Biochemist: What is the target, and where does the binder sit on it?

Structural biologist: It is a DUF2299 domain-containing protein from Thermococcus, possibly just one domain of it. The binder, a nanobody, sits on a mostly helical surface. Every structure and binding effect we discuss is inferred by computation, and none is measured.

Biochemist: These are the sequences, numbered sequentially along each chain without an antibody scheme.

Target: MAGTHETIEVIKGIIHILEQAKMPSGIHIENSRDVTVEGNILINCGIEVKNSEKVEVFANRVDDKTRGEVIELLYDLIALLKYQPRDRSKIKEVLSKIKQIAEPVYYALISVSTLKDIMGL

Starting nanobody: QVKLEESGGGLVQAGGSLRLSCAASERDFIIIAMAWFRQAPGAEREFVAVIFRGGILTYYADSVKGRFTISRDNAKVTVYLQMNNLKREDTAVYFCAVSAVDNDDDSLEEYEYWGQGTQVTVSS

A model of the two together, with the target as the first chain:
Amino acid sequence: MAGTHETIEVIKGIIHILEQAKMPSGIHIENSRDVTVEGNILINCGIEVKNSEKVEVFANRVDDKTRGEVIELLYDLIALLKYQPRDRSKIKEVLSKIKQIAEPVYYALISVSTLKDIMGL
Amino acid sequence: QVKLEESGGGLVQAGGSLRLSCAASERDFIIIAMAWFRQAPGAEREFVAVIFRGGILTYYADSVKGRFTISRDNAKVTVYLQMNNLKREDTAVYFCAVSAVDNDDDSLEEYEYWGQGTQVTVSS
């Protein structure tokens, strides 16, 4: 139970990050000056700029569909963790889908001991 | 708070069909699962079916598999239970239940919000 609560909080934190940034950063600019970001096609990620000056961002394309799919899978994962009896096979299936379309999110998730144990890692 | 309104209960002859509906009236929460439970007179409440937010993942109690179908309409925030080939053993009060997520409170209960129930009576 305690491990489940902590796991759900981590998942909620990842959802919050995805919603706030609308996308995980594919291009991260921090403490920089005179940077131009142009002509990129960003899939499942966005552009994050922090503490920077004279940053020009134009002609970039962002694919937001997969971010929404990941968020929906993360909500399913929370529901599966609360469901009794726990369906370990379905949890593995959802984690595998997340790995396929958003590998960095998958590795963040399996760093949590409950999900690591379910995956047998 | 999520408020749940069940409808569609009633009296039906064995072998008949009913469709239950449950609409959520509060939209401040993310509803991650919607479920049906039932309670027969003198019995404990039992799980019937659940559908998750994505609409594809479903679970059914063994006693209703093949006869009942759960579905949801995300735009209306409504879950349905299509009950076919009803039996006397299906007579119960049916309750809608939801699992929800918010930012301020985190419950480990499978289902935090429950409807008032709707009576289903299957006659011979």

Each round is compared with the baseline, the best design so far. Would Y59Q be expected to bind less well than the starting design?

Structural biologist: Yes, far less well. The binder's Tyr59, in CDR2, lies against target Leu80, Tyr83 and Asp87 and hydrogen-bonds to Asp87. The variant cannot be placed reliably. Glutamine can form hydrogen bonds too, so the ring's broad surface is probably what is missed.

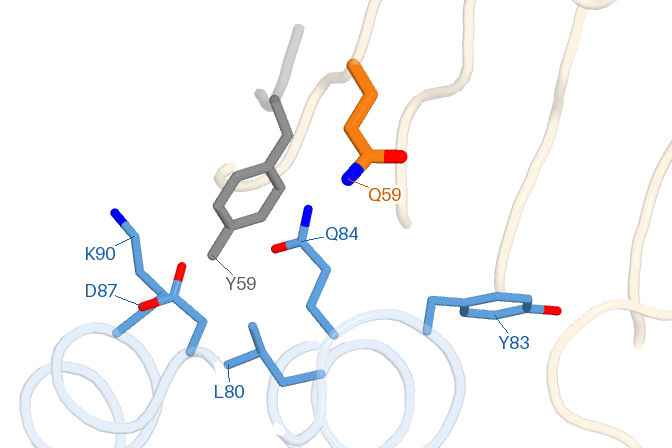
Y59Q, with the old side chain in gray, the new one in orange, and target residues including Leu80, Tyr83 and Asp87 in blue. Dashes in these pictures mark polar contacts in a single prediction; the discussion ignores those that don't recur across predictions.

Biochemist: Is E109N going to bind worse?

Structural biologist: Yes, far worse in the prediction. Glu109 in CDR3 has a hydrogen bond involving backbone with target Lys82. Asparagine is shorter and uncharged, but the variant's position is uncertain, and that bond alone doesn't explain so large a loss.

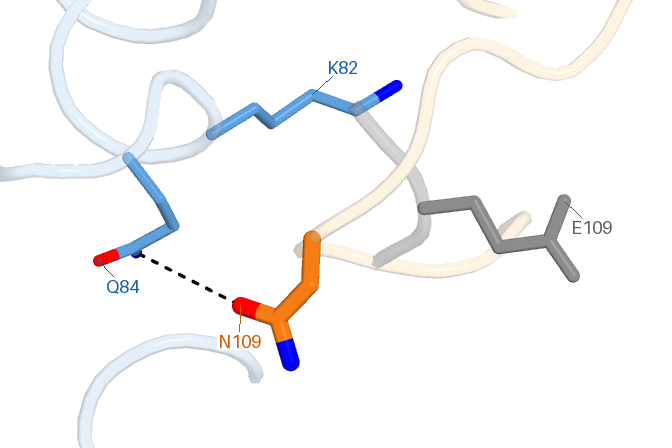
E109N beside target Lys82 and Gln84.

Biochemist: Does I30L bind less well than the baseline?

Structural biologist: Yes, it is predicted to bind much less well. Ile30 in CDR1 rests on target Tyr75, and with leucine no dependable arrangement emerges. Leucine is similarly hydrophobic but branches one carbon farther out, which suggests that shape matters here.

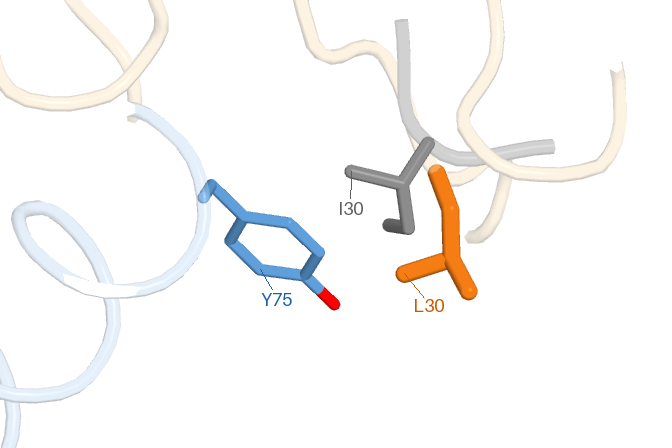
I30L next to target Tyr75.

Biochemist: Tell me whether L108I binds more tightly or more loosely.

Structural biologist: Far more loosely, as modelled. Leu108 in CDR3 touches target Met1, Thr4 and His5. Branching next to the backbone might disturb the loop, though the variant's placement is too doubtful to show that.

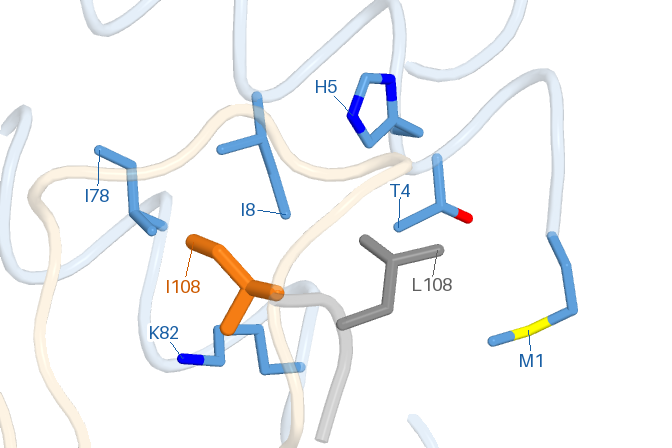
L108I overlaid on the earlier design's pose, with target residues including Met1, Thr4 and His5.

Biochemist: Does A33L bind more tightly than the baseline?

Structural biologist: No, the computed binding is much weaker. Ala33 in CDR1 only grazes target Ala79. There may be no room for leucine's bulk, but the prediction offers no trustworthy complex in which to check.

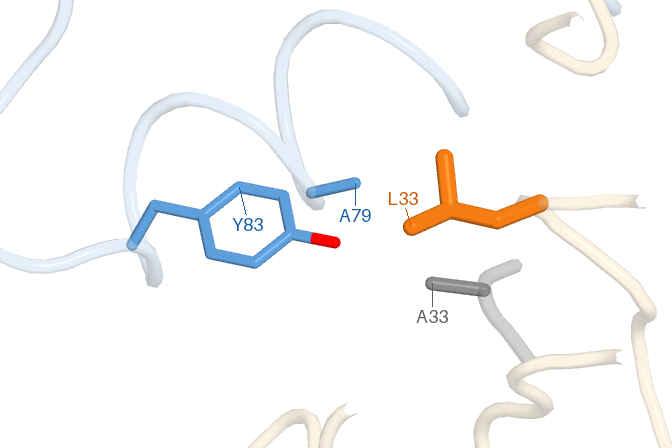
A33L near target Ala79 and Tyr83.

Biochemist: Would E112S bind less well?

Structural biologist: Yes, a large loss is predicted. Glu112 in CDR3 forms a salt bridge with target Lys82. The variant's contacts are unresolved, but serine has neither the charge nor the reach of glutamate, so it presumably gives up that pairing.

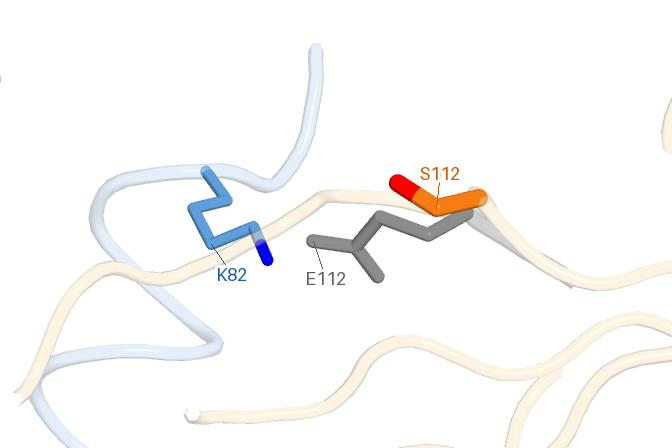
E112S overlaid on the earlier design's pose, with target Lys82.

Biochemist: Is D106E going to bind worse?

Structural biologist: Yes, it is expected to be far worse. Asp106 in CDR3 contacts target His5 and makes a salt bridge with Lys12, while lying close to the target's like-charged Glu9. A longer acid might upset that balance of attraction and repulsion, although its position can't be established.

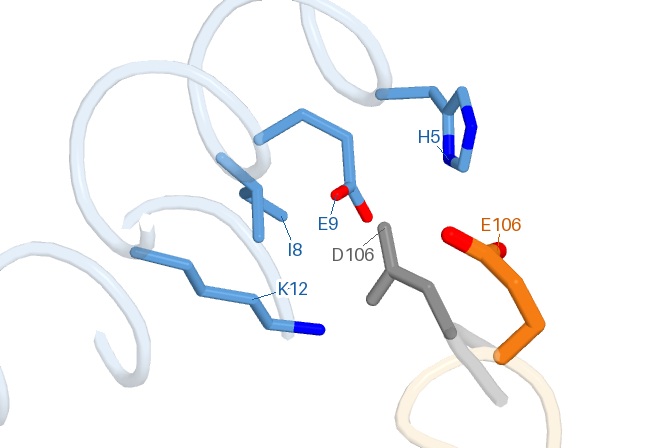
D106E among target His5, Ile8, Glu9 and Lys12.

Biochemist: Does R53M bind less well than the baseline?

Structural biologist: Yes, far less well by prediction, with no well-defined binding mode. Arg53 in CDR2 lies along target Glu72 and Tyr75 and forms a salt bridge with Glu72. Methionine keeps a flexible chain but probably offers nothing to replace the polar interaction.

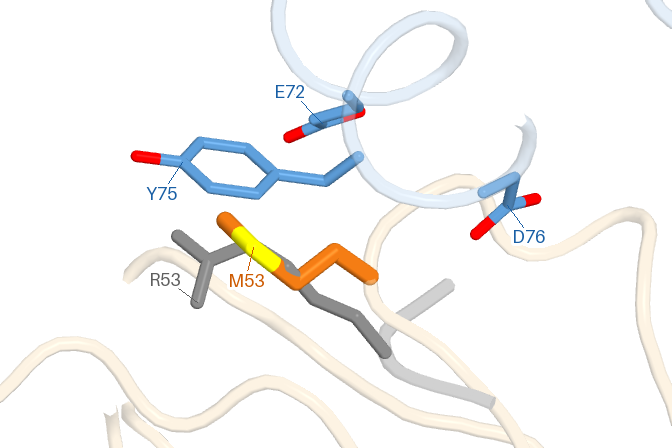
R53M with target Glu72, Tyr75 and Asp76.

Biochemist: Does S99D bind more tightly or more loosely?

Structural biologist: Much more loosely, according to the model. Ser99 in CDR3 hydrogen-bonds to target Lys82. An acid beside a lysine looks attractive, but the binder's Glu112 already pairs with that lysine, and another carboxylate might be hard to accommodate. Without a reliable structure, that remains a guess.

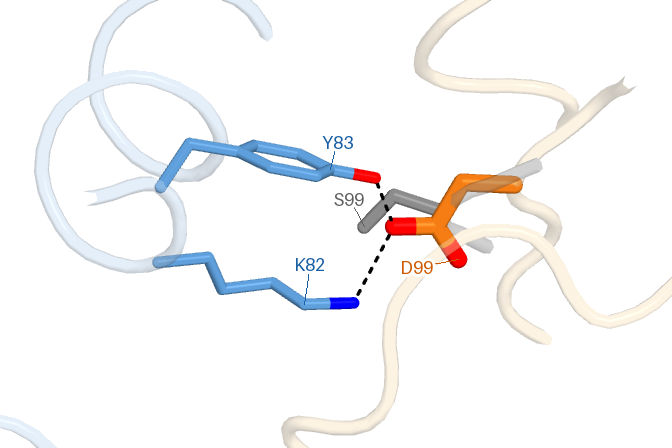
S99D beside target Lys82 and Tyr83.

Biochemist: Does R53Y bind more tightly than the baseline, which is still the starting design?

Structural biologist: Yes, it is predicted to bind more tightly, and it becomes the baseline. Tyr53 gives up the salt bridge, stays against target Glu72 and Tyr75, and gains a hydrogen bond involving backbone with target Asp76.

Other contacts shift too. The binder's Leu57 now reaches target Asp76, while its Val101 meets target Tyr75 and trades packing against Lys12 for a backbone hydrogen bond. Binder Ile32 loses target Ile78, and binder Ser99 loses its bond to Lys82. The rigid ring may seat the loops better on this helix, outweighing the lost charge pair.

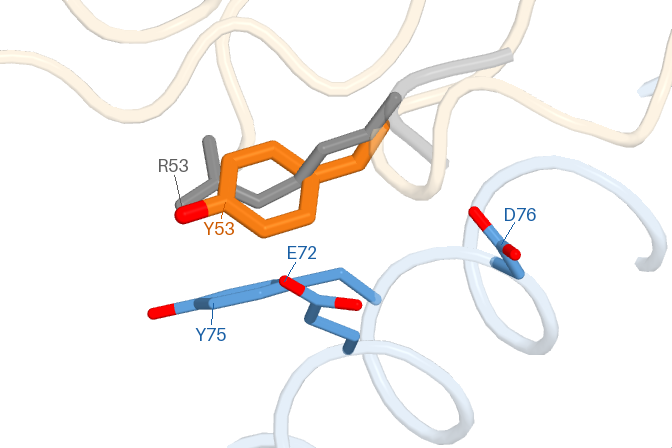
R53Y with target Glu72, Tyr75 and Asp76.

Biochemist: Would D105S bind less well than this baseline?

Structural biologist: Yes, its predicted binding is far weaker. Asp105 in CDR3 has a hydrogen bond involving backbone with target Lys82, and the serine variant has no clear placement. Aspartate may support the loop's shape or help attract the lysine, but the contact doesn't settle it.

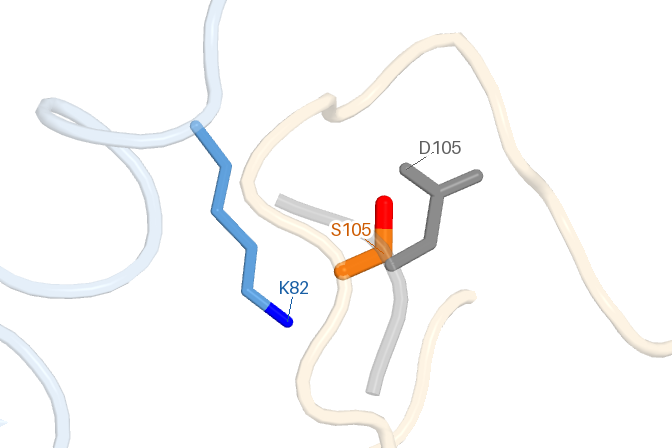
D105S overlaid on the earlier design's pose, with target Lys82.

Biochemist: Is Y53H going to bind worse?

Structural biologist: Yes, far worse as computed. His53 still touches target Tyr75 and hydrogen-bonds to Glu72, but it loses the packing against Glu72 and the backbone bond with Asp76. A ring alone seems insufficient. Considering methionine too, I infer that this spot prefers a large side chain with a flat group and a polar end, as in arginine or tyrosine.

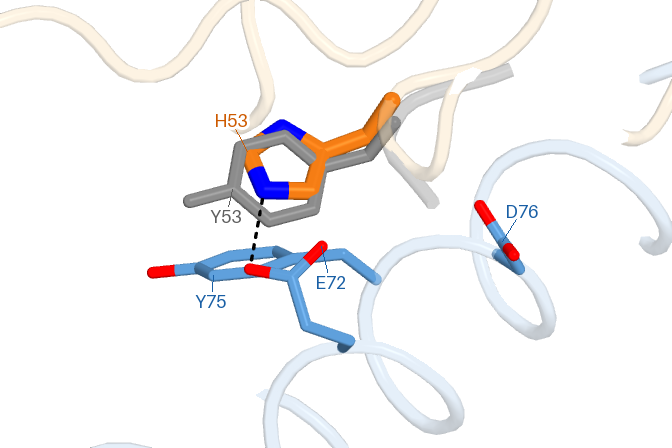
Y53H with target Glu72, Tyr75 and Asp76.

Biochemist: Does L57I bind less well than the baseline?

Structural biologist: No, it is predicted to bind better, so the baseline becomes R53Y+L57I. Leu57 in CDR2 contacts target Asp76 and Leu80. Isoleucine keeps those and adds target Lys90, which leucine touches in the starting design but not after R53Y. Its different branching probably fits better between Leu80 and the hydrocarbon part of that lysine.

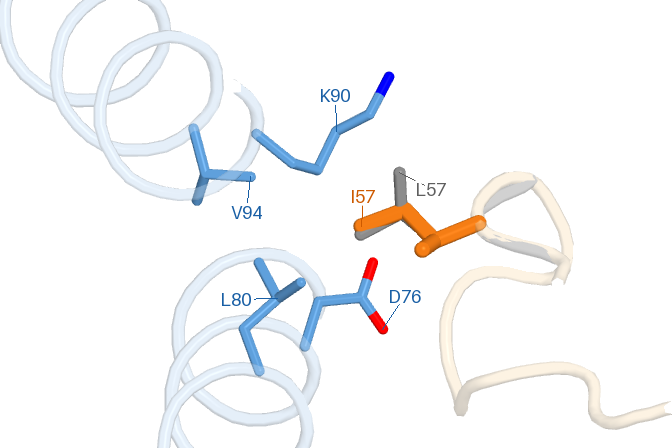
L57I among target Asp76, Leu80, Lys90 and Val94.

Biochemist: On this baseline, does E109N bind more tightly or more loosely?

Structural biologist: Neither; it is expected to bind about as well, and the baseline stays. Here the binder's Glu109 only brushes target Gln84, as does asparagine. In the starting design it bonds with target Lys82, so the mutation's cost seems to depend on how CDR3 sits.

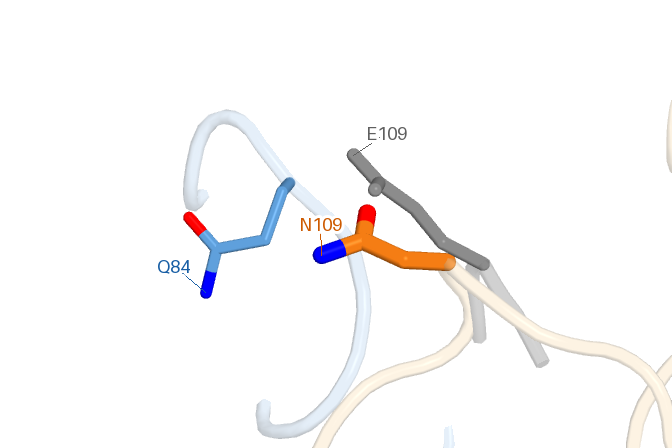
E109N beside target Gln84.

Biochemist: Does D106T bind more tightly than the baseline?

Structural biologist: No, far less tightly in the model. In this baseline, Asp106 leans on target His5 and has no salt bridge with Lys12. Threonine loses His5 and makes only glancing contact with target Leu81 and Lys82. Since glutamate also fares badly on the starting design, both the size and the charge of aspartate may matter.

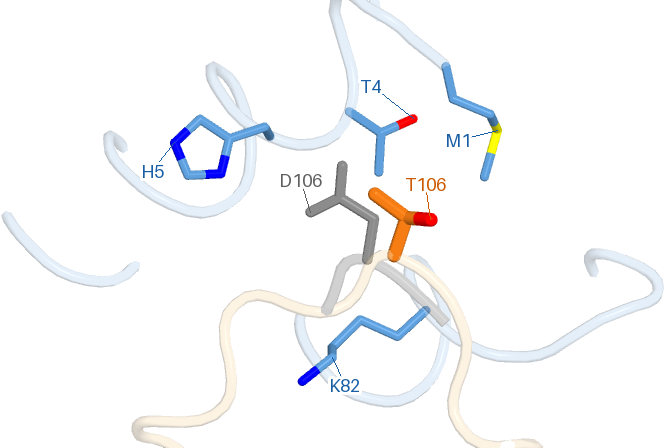
D106T with target Met1, Thr4, His5 and Lys82.

Biochemist: Would I30V bind less well?

Structural biologist: No, about as well by prediction, and it isn't carried forward. Val30 keeps the contact with target Tyr75, although binder Ile32 loses its contact with target Lys82. Valine and isoleucine both branch at the beta carbon, which may be why valine is tolerated and leucine is not, though those rounds have different baselines.

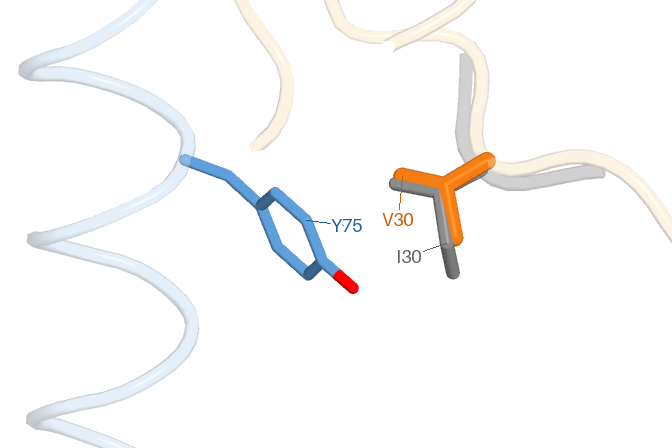
I30V next to target Tyr75.

Biochemist: Which design is best overall?

Structural biologist: R53Y+L57I, with both mutations in CDR2. It is predicted to bind far better than the start, and its interface is modelled with confidence.

Its sequence is: QVKLEESGGGLVQAGGSLRLSCAASERDFIIIAMAWFRQAPGAEREFVAVIFYGGIITYYADSVKGRFTISRDNAKVTVYLQMNNLKREDTAVYFCAVSAVDNDDDSLEEYEYWGQGTQVTVSS

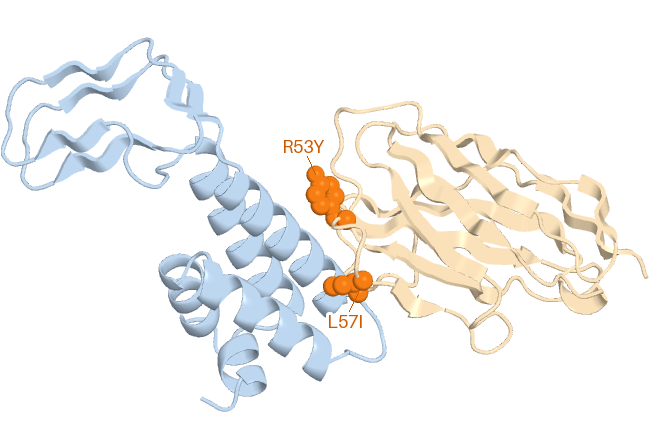
The whole final complex, with the target in pale blue, the binder in pale orange, and the R53Y+L57I side chains as orange spheres.

Biochemist: So what does this target want from a binder?

Structural biologist: The predictions favor aromatic and branched hydrophobic side chains along the target's surface from Glu72 to Lys90. In CDR2, that means Tyr53 against target Glu72 and Tyr75, Ile57 across Asp76, Leu80 and Lys90, and Tyr59 on Tyr83 with a hydrogen bond to Asp87. In CDR1, they favor isoleucine or valine at position 30 against target Tyr75, and a small Ala33. The binder's Ile32, Phe52, Gly54, Val101 and Asn103 also make contacts, but no round tests them.

In CDR3, they favor keeping Asp105 bonded to target Lys82, Asp106 against His5, and Leu108, which now lies on target Ala79, Lys82 and Tyr83. Ser99 and Glu112 appear important at least in the starting design, while position 109 accepts asparagine in the final one.

They argue against methionine or histidine at binder position 53, glutamine at 59, leucine at 30 or 33, and replacing the aspartates at 105 and 106. They also warn against treating leucine and isoleucine as interchangeable, since moving one branch changes predicted binding at positions 30, 57 and 108.